Editing an antibody against a cyanobacterial helix-turn-helix protein

The surface covered by the antibody was a largely helical patch on an HTH cro/C1-type domain-containing protein from Cyanobacteriota. A tyrosine, a valine and a leucine offered nonpolar surface there, alongside a charged aspartate, arginine and lysine.

Target sequence: MGKAGQALKQVLEEYGISQYSLSVAMDVERNNVHRWVNEKRDPTAETVVEIVRALKKLNPEASKAFVQIYLGDEQ

Starting antibody Fv: VH: QVQLQQSGAELARPGASVKLSCKASGYTSTVNLIQWLKQRPGQGLEWIGAILTDKGKAKFTQKFKDKATLTADKSSTTAYMQLSSLASEDSAVYYCARQDLLGNGSLYWGQGTTLTVSS VL: QAVVTQESALTTSPGETVTLTCRSSTGAVDDLYVVNWVQEKPDHLFTGLIGGDGSRMPGVPARFSGSLIGDKAALIITGAQTEDEAIYFCALGDGYYLVFGGGTKLTVL

This is the structural model for those sequences.
């Protein structure tokens, strides 16, 4: 599982956001979210931006947490 | 509890248009997926399309892409479906249902709006 | 495009356990779908029973439960009651799209 996929999995679980809901908010096929969360393929940097935007629509605190988990220690 | 209130019964002539409404109450999210469905007497539920209310992105079945237009008013938490070029086969009960994107995708139903198209 | 198939009709008796199933033409109904179970009562009254995570929706009696069994979704009514006589729909959600089965008419005699 890549670093972004690990952060996403943690945030979805912690904030009770389904993979379905994220896929709708991003307008992507549900298999893409499944692949990210389950180690099939990590999202690209451009896709990470779309993940952050979608999480912000659903729950702004989940979006903040994702950024902190994924990038917070690199600041 | 989440409640969906749909507009009242409509009577229309062939060739006319009608705009049905679906107002949500009891929730605070501005991002909802509103589903629209058709049921003719003695028939099952037919999916028309859905709209994501944040920016108004909508998708439809092929059958309804030229019949239905979906819009949403963020400020009033109301979604609309306009049906154009009405014909007798458009007579049905139309439902809206909210798909809960803040949780697990559960469906909350409106009470339905009856549309009758007659000459 | 997926076709969702349900039993057209089932008959049970008060106190019996009955299982309604929901199958997809495109493959197994797995946890990638959002599965909803919905009850239709007279005068076109639609009520959600089971939400997308398989839990009961608020106010739904405990005798209703949802699960995945084999390659299908299932609605289980443990100890059916006469008021459970209704039409039951499953709905499979995939992105914006929502595909309904044809509904199962449950008769309780």
């Amino acid at each position: 599982m890549g670093k972004a996929g690990q952060a996403l999995k943690q945030v979805l679980e912690e904030y009770g956001i389904s993979q379905y809901s994220l896929s709708v908010a991003m307008d992507v096929e549900r298999n893409n979210v499944h692949r990210w969360v389950n180690e099939k393929r990590d999202p690209t940097a451009e896709t990470v931006v779309e993940i952050v935007r979608a999480l912000k629509k659903l729950n702004p605190e989940a979006s903040k947490a994702f950024v902190q988990i994924y990038l917070g220690d690199e600041q | 509890q989440v409640q969906l209130q749909q507009s009242g019964a409509e009577l229309a002539r062939p060739g006319a248009s009608v705009k049905l409404s679906c107002k949500a109450s009891g929730y605070t999210s501005t991002v909802n997926l509103i589903q629209w469905l058709k049921q003719r007497p003695g028939q099952g539920l037919e999916w028309i399309g859905a709209i994501l209310t944040d920016k108004g992105k909508a998708k439809f079945t092929q059958k309804f892409k030229d019949k239905a237009t979906l819009t949403a008013d963020k400020s009033s938490t109301t979604a609309y479906m306009q049906l154009s070029s009405l014909a007798s086969e458009d007579s049905a009960v139309y439902y809206c249902a909210r798909q809960d994107l803040l949780g697990n995708g559960s469906l909350y139903w409106g009470q339905g709006t009856t549309l009758t198209v007659s000459s | 495009q997926a076709v969702v198939t349900q039993e057209s009709a089932l008959t049970t008796s008060p106190g019996e356990t009955v299982t309604l199933t929901c199958r997809s033409s495109t493959g197994a109904v797995d946890d990638l779908y959002v599965v909803n179970w919905v009850q239709e009562k007279p005068d076109h009254l639609f009520t959600g029973l089971i939400g997308g995570d398989g839990s009961r929706m608020p106010g739904v009696p405990a005798r209703f439960s949802g699960s995945l069994i084999g390659d299908k979704a299932a609605l289980i009514i443990t100890g059916a009651q006469t008021e459970d006589e209704a039409i039951y729909f499953c709905a499979l959600g995939d992105g914006y799209y929502l595909v309904f089965g044809g509904g199962t008419k449950l008769t309780v005699l």

All structures were predicted, and every outcome came from comparing computed interfaces rather than from measurement. Numbering is sequential along each chain, and antibody residues are marked heavy or light.

In the starting model, heavy L33, L52 and L101 gathered around target V24, while heavy Q99 and light V34 lay against target Y20. Heavy D54 formed a salt bridge with target K57, and heavy K57 and K59 both paired with target D27. Each variant was made from, and compared with, the best design so far, called the template.

The variant heavy K59→F/light D94→Q was strongly disfavored by the calculation. Heavy K59 had paired with target D27, and light D94 had grazed target Y20 and R30. Both edits removed a charge, and the new complex could not be modelled reliably. The lost salt bridge was a plausible cause, though the two effects could not be separated.

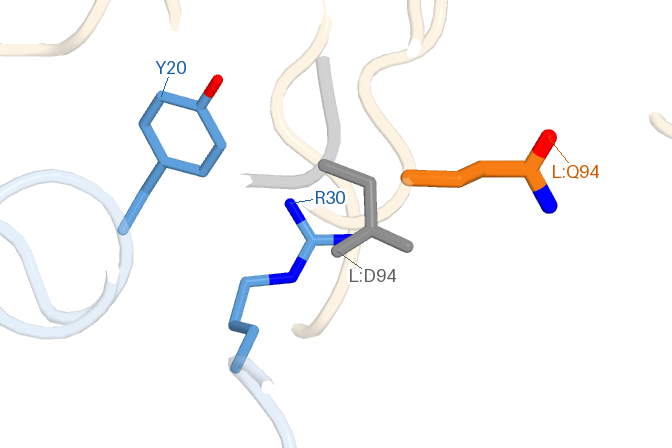
Light D94→Q is shown with the old side chain in gray, the new one in orange, and target Y20 and R30 in blue. These views use one predicted model apiece and draw its polar contacts as dashes; the description keeps to bonds found in a majority of the models.

Light G93→A/light D94→R left predicted binding about the same. The added methyl of light A93 rested on target Y20, and light R94 formed a salt bridge with target E29. Meanwhile, heavy L101 lost contact with target Y20, and light L32 with target R30 and H34. Gains and losses may have cancelled, and neither edit was kept.

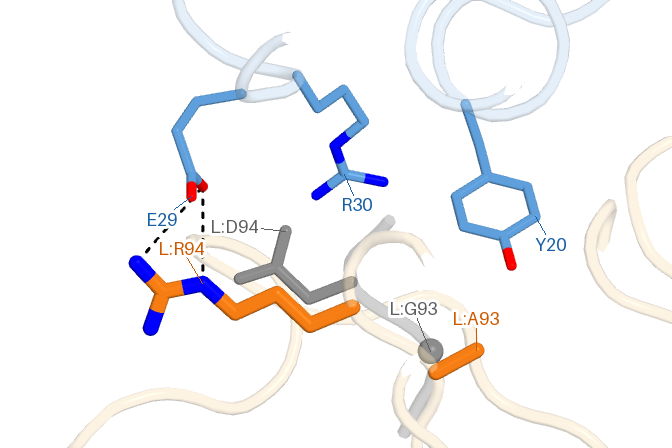
Light D94→R and light G93→A with target Y20, E29 and R30.

With light L32→Y, the antibody was expected to be a weaker binder. The backbone hydrogen bond to target R30 survived, but the tyrosine lay against target R30 and N31, whereas leucine had met target H34. The rigid ring may have been a poor exchange for that histidine contact.

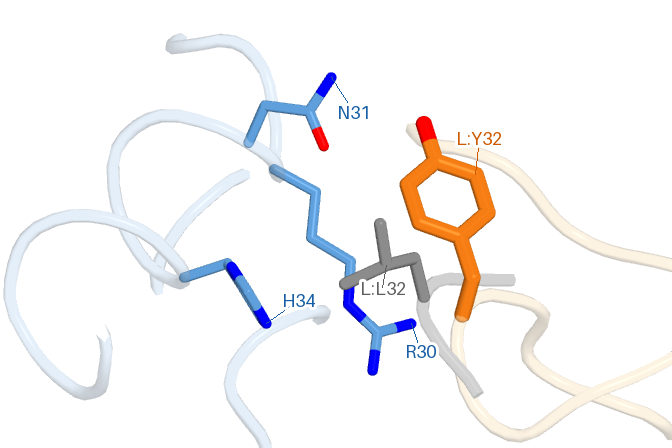
Light L32→Y beside target R30, N31 and H34.

Light V34→L was disfavored by the calculation. Both side chains rested against target Y20, so the contacts did not explain the difference. Leucine branches farther from the backbone than valine, and that shape may have fitted less well.

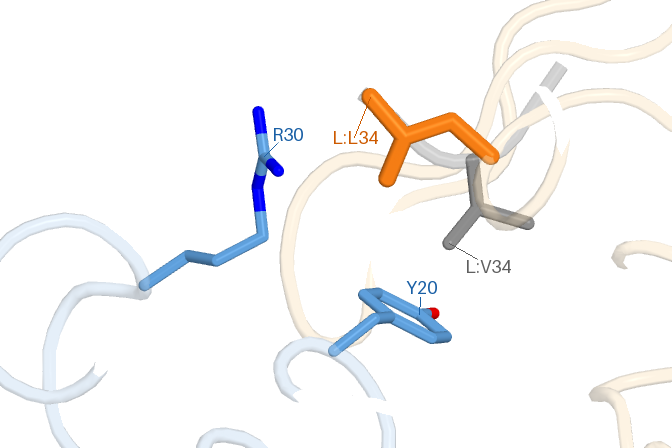
Light V34→L with target Y20 and R30.

The light Y96→D variant was expected to be a much weaker binder. The tyrosine had only brushed target V24 and D27, yet its replacement left no dependable model of the complex. A carboxylate would probably be unwelcome beside a nonpolar valine and another negative charge.

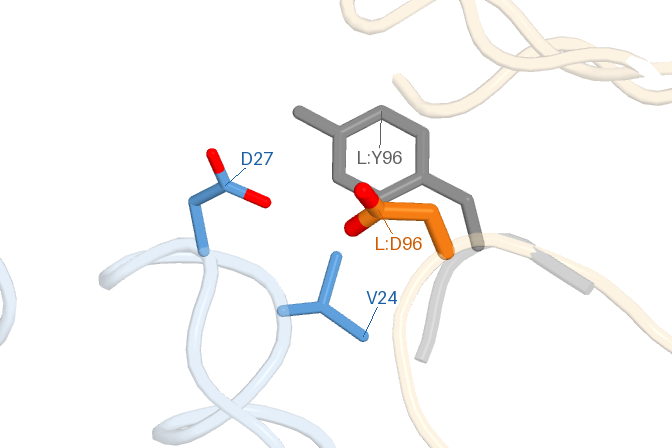
Light Y96→D with target V24 and D27.

Heavy K55→N/light V34→N was favored by the calculation and became the template. Neither residue at heavy position 55 touched the target consistently. Light N34 met target Y20 as valine had, while heavy L101 lost its contact with that ring. A small amide can suit a partly polar tyrosine, but the contacts neither explained the gain nor assigned it to one edit.

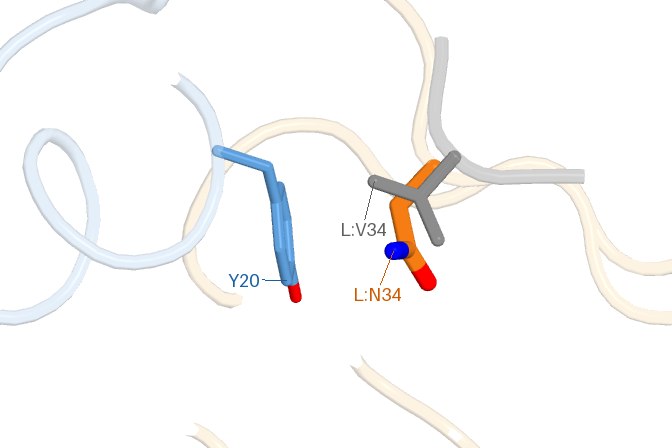
Light V34→N beside target Y20.

Heavy V31→M/heavy S106→Y was expected to give a stronger binder, and both edits were carried forward. Heavy V31 had reached only target K57, whereas the longer, flexible methionine also covered target A25 and L58. Heavy position 106 made no lasting contact before or after. Elsewhere, light Y33 gained a hydrogen bond to target R30 as light L32 lost its backbone bond there. Broader nonpolar contact was a likely benefit, although methionine was not tested alone.

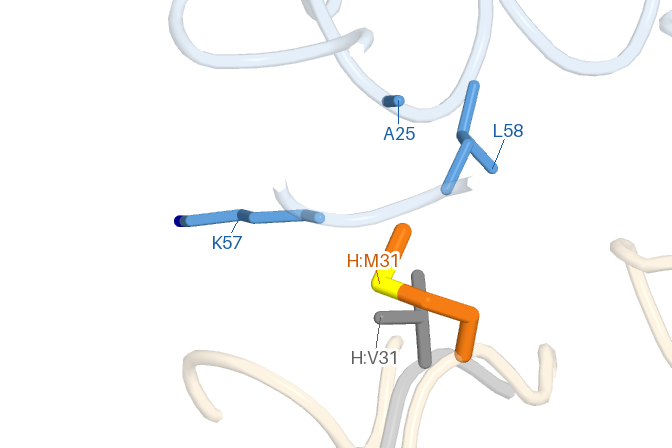
Heavy V31→M with target A25, K57 and L58.

Heavy D54→W/light G93→V was heavily disfavored by the calculation, which could not place the antibody with confidence. Tryptophan could not reproduce the salt bridge from heavy D54 to target K57, and valine added a branched side chain where glycine had just reached target Y20. Lost charge pairing, crowding or both could have been responsible.

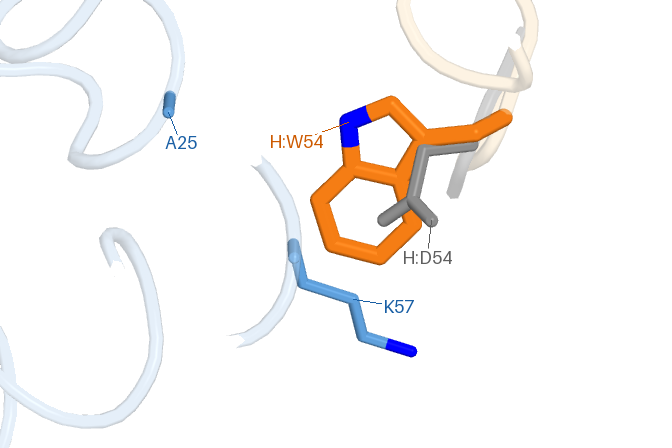
Heavy D54→W with target A25 and K57.

The variant carrying heavy M31→D/light D94→Y was expected to be a far weaker binder. In the template, heavy M31 covered target A25, K57 and L58, and light D94 had by now settled into a salt bridge with target R30. No trustworthy arrangement emerged for the variant, perhaps because it put a charge on a largely nonpolar patch while removing one that had a partner.

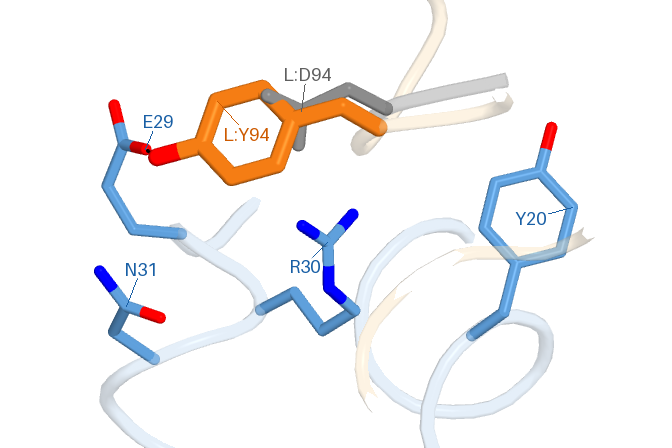
Light D94→Y with target Y20, E29, R30 and N31.

Heavy N104→A was neither favored nor disfavored, and it was not retained. Although this position lay in CDR-H3, often central to an antibody interface, neither side chain engaged the target steadily.

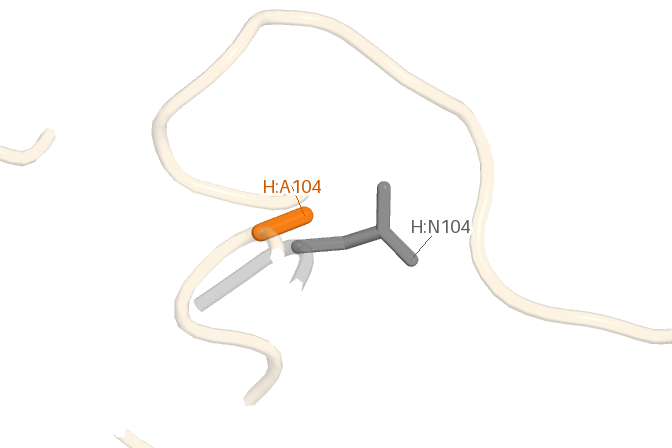
Heavy N104→A, with no target residue near enough to be drawn.

The pair heavy L52→V/light N34→Y was strongly disfavored by the calculation. Heavy L52 by then only skimmed target V24, and light N34 lay against target Y20. The variant's placement was too uncertain to reveal new contacts. A bulky ring may have crowded target Y20, but shortening the heavy-chain leucine could also have mattered.

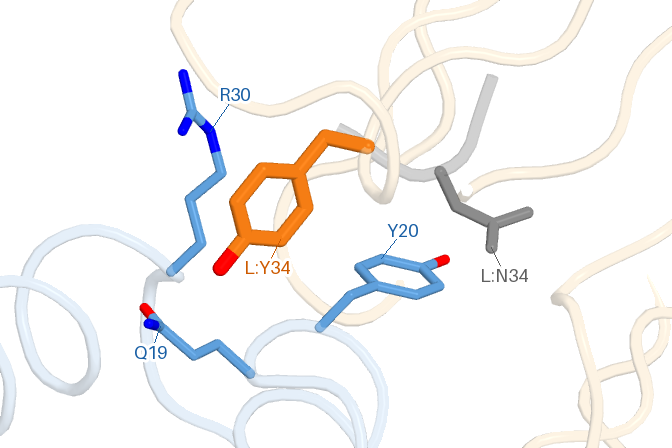
Light N34→Y with target Q19, Y20 and R30.

With heavy L101→F/light Y33→L, a much weaker binder was expected. Heavy F101 kept contact with target V24 and reached target L58, but the backbone hydrogen bond to target S21 disappeared. Light L33 still touched target R30 but lacked tyrosine's hydrogen bond to it, and light Y96 lost contact with target V24. The new nonpolar contact apparently could not repay these combined losses.

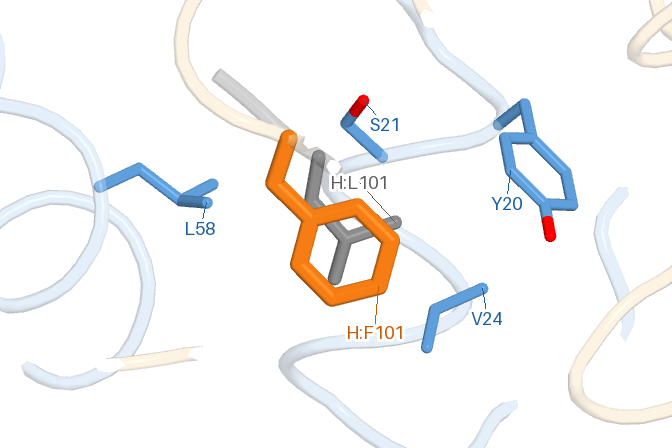
Heavy L101→F with target Y20, S21, V24 and L58.

Light L32→R was favored by the calculation and entered the template. Arginine preserved leucine's contacts with target R30 and H34, extended to target Q19, and formed a hydrogen bond with target N31. Light T26 also gained a hydrogen bond to target R30, light D31 met target Q19, and heavy L101 returned to target Y20. A flexible stem with a polar tip seemed to suit this site, adding partners without giving up target H34 as tyrosine had.

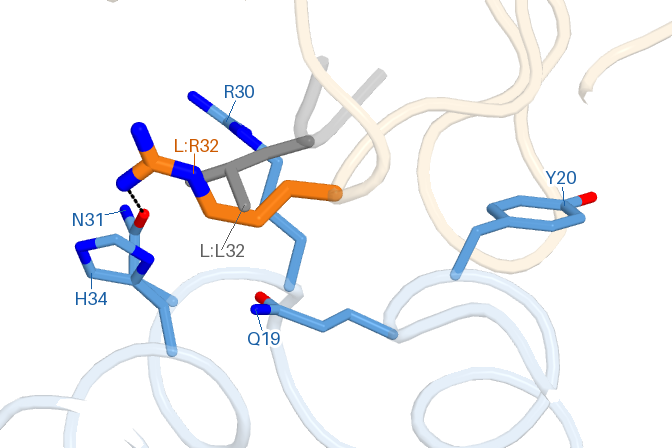
Light L32→R among target Q19, Y20, R30, N31 and H34.

Light D94→Y, now made alone, was expected to yield a weaker binder. Tyrosine still lay against target R30 but could not form the salt bridge. Light D31 and R32 also lost their packing against target Q19, and the backbone hydrogen bond between light D31 and target Y20 broke, although heavy L101 gained contact with target S21. The charge pair may therefore have helped to position the neighboring CDR-L1 loop on the target.

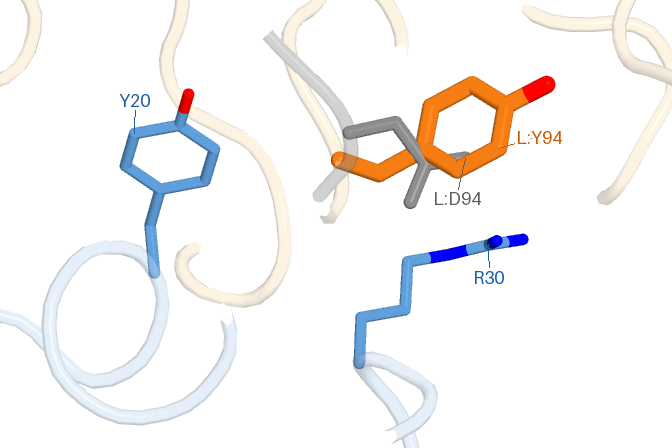
Light D94→Y beside target Y20 and R30.

Light N34→M made little difference to predicted binding, and the template kept asparagine. Methionine maintained the contact with target Y20, while heavy Q99 packed less closely against that ring and light R32 slipped away from target Q19. Tolerance of this long, unbranched residue suggested that size alone did not govern the position.

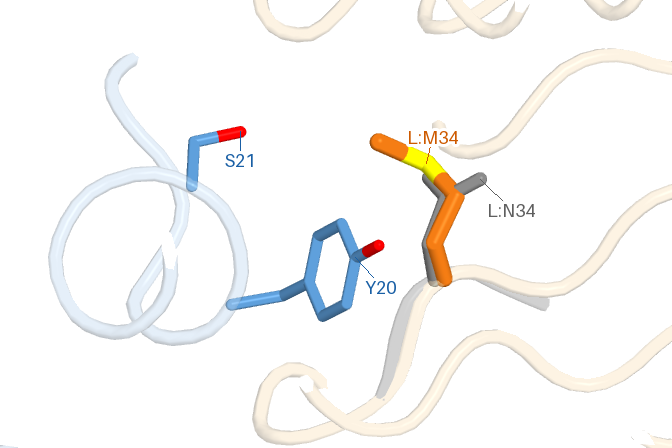
Light N34→M with target Y20 and S21.

Light Y96→K was sharply disfavored by the calculation. Tyrosine had rested on target V24, whereas lysine lay along target D27, V28 and E29. Heavy L101 gained contact with target S21, and light D94 a backbone hydrogen bond with target R30. However, packing was lost between heavy M31 and target A25, heavy D54 and target K57, and heavy L101 and target Y20. The acidic stretch may have drawn the lysine over and shifted the wider interface.

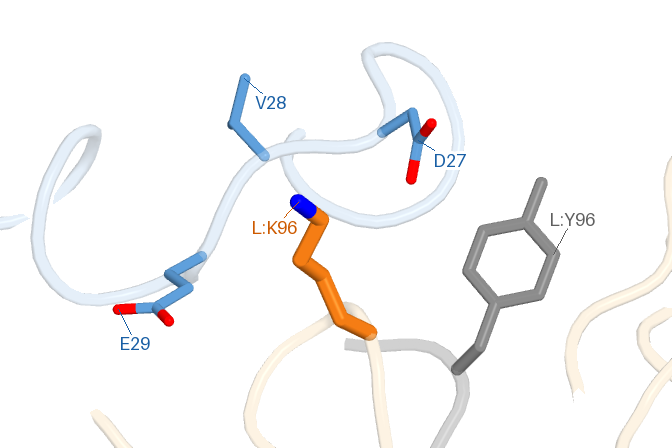
Light Y96→K with target D27, V28 and E29, the old binder superimposed on the new pose.

Light G93→A by itself left expected binding essentially unchanged and was not adopted. Alanine made fuller contact with target Y20 than glycine had, so there appeared to be room for a methyl group but little reward for it.

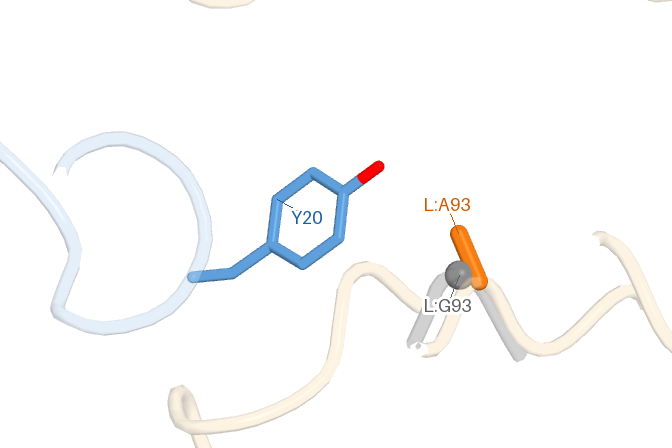
Light G93→A beside target Y20.

The best design overall carried heavy V31→M/K55→N/S106→Y and light L32→R/V34→N. It was expected to be a much stronger binder than the starting antibody, and its interface was modelled with confidence.

Final sequences: VH: QVQLQQSGAELARPGASVKLSCKASGYTSTMNLIQWLKQRPGQGLEWIGAILTDNGKAKFTQKFKDKATLTADKSSTTAYMQLSSLASEDSAVYYCARQDLLGNGYLYWGQGTTLTVSS VL: QAVVTQESALTTSPGETVTLTCRSSTGAVDDRYNVNWVQEKPDHLFTGLIGGDGSRMPGVPARFSGSLIGDKAALIITGAQTEDEAIYFCALGDGYYLVFGGGTKLTVL

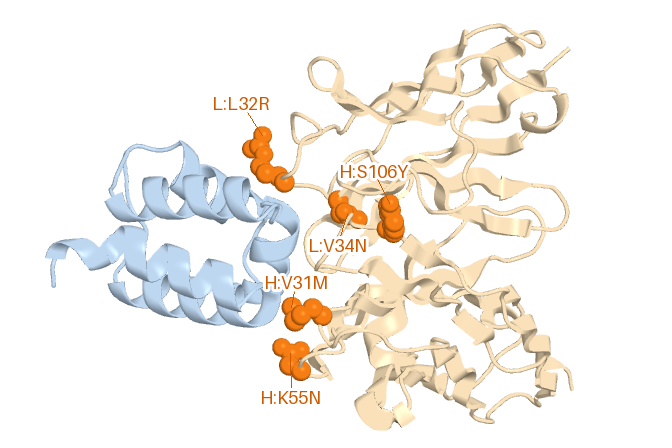
The whole final complex, with the target in pale blue, the binder in pale orange, and side chains that differ from the start as orange spheres.

Taken together, the predictions favored a nonpolar center bordered by matched charges and hydrogen bonds. Heavy L33, heavy L101 and the aromatic light Y96 covered target V24, heavy L102 met target L58, and the flexible heavy M31 reached target A25 and K57. Target Y20 was held by heavy Q99 and L101, by backbone bonds with light D31 and G95, and by light position 34, where asparagine and methionine served about equally. Around them, the preferred design placed acids at heavy 54 and light 94 opposite target K57 and R30, and lysines at heavy 57 and 59 opposite target D27. Light R32 and Y33 combined packing with hydrogen bonds to target N31 and R30, respectively.

Single edits argued against a charge of either sign at light 96, tyrosine at light 32 or 94, and leucine at light 34. Paired edits gave less specific warnings against aromatic rings at heavy 54, 59 and 101 or light 34, an acid at heavy 31, valine at heavy 52 or light 93, and leucine at light 33. Above all, the predictions favored extending the interface while keeping its salt bridges and nonpolar center in place.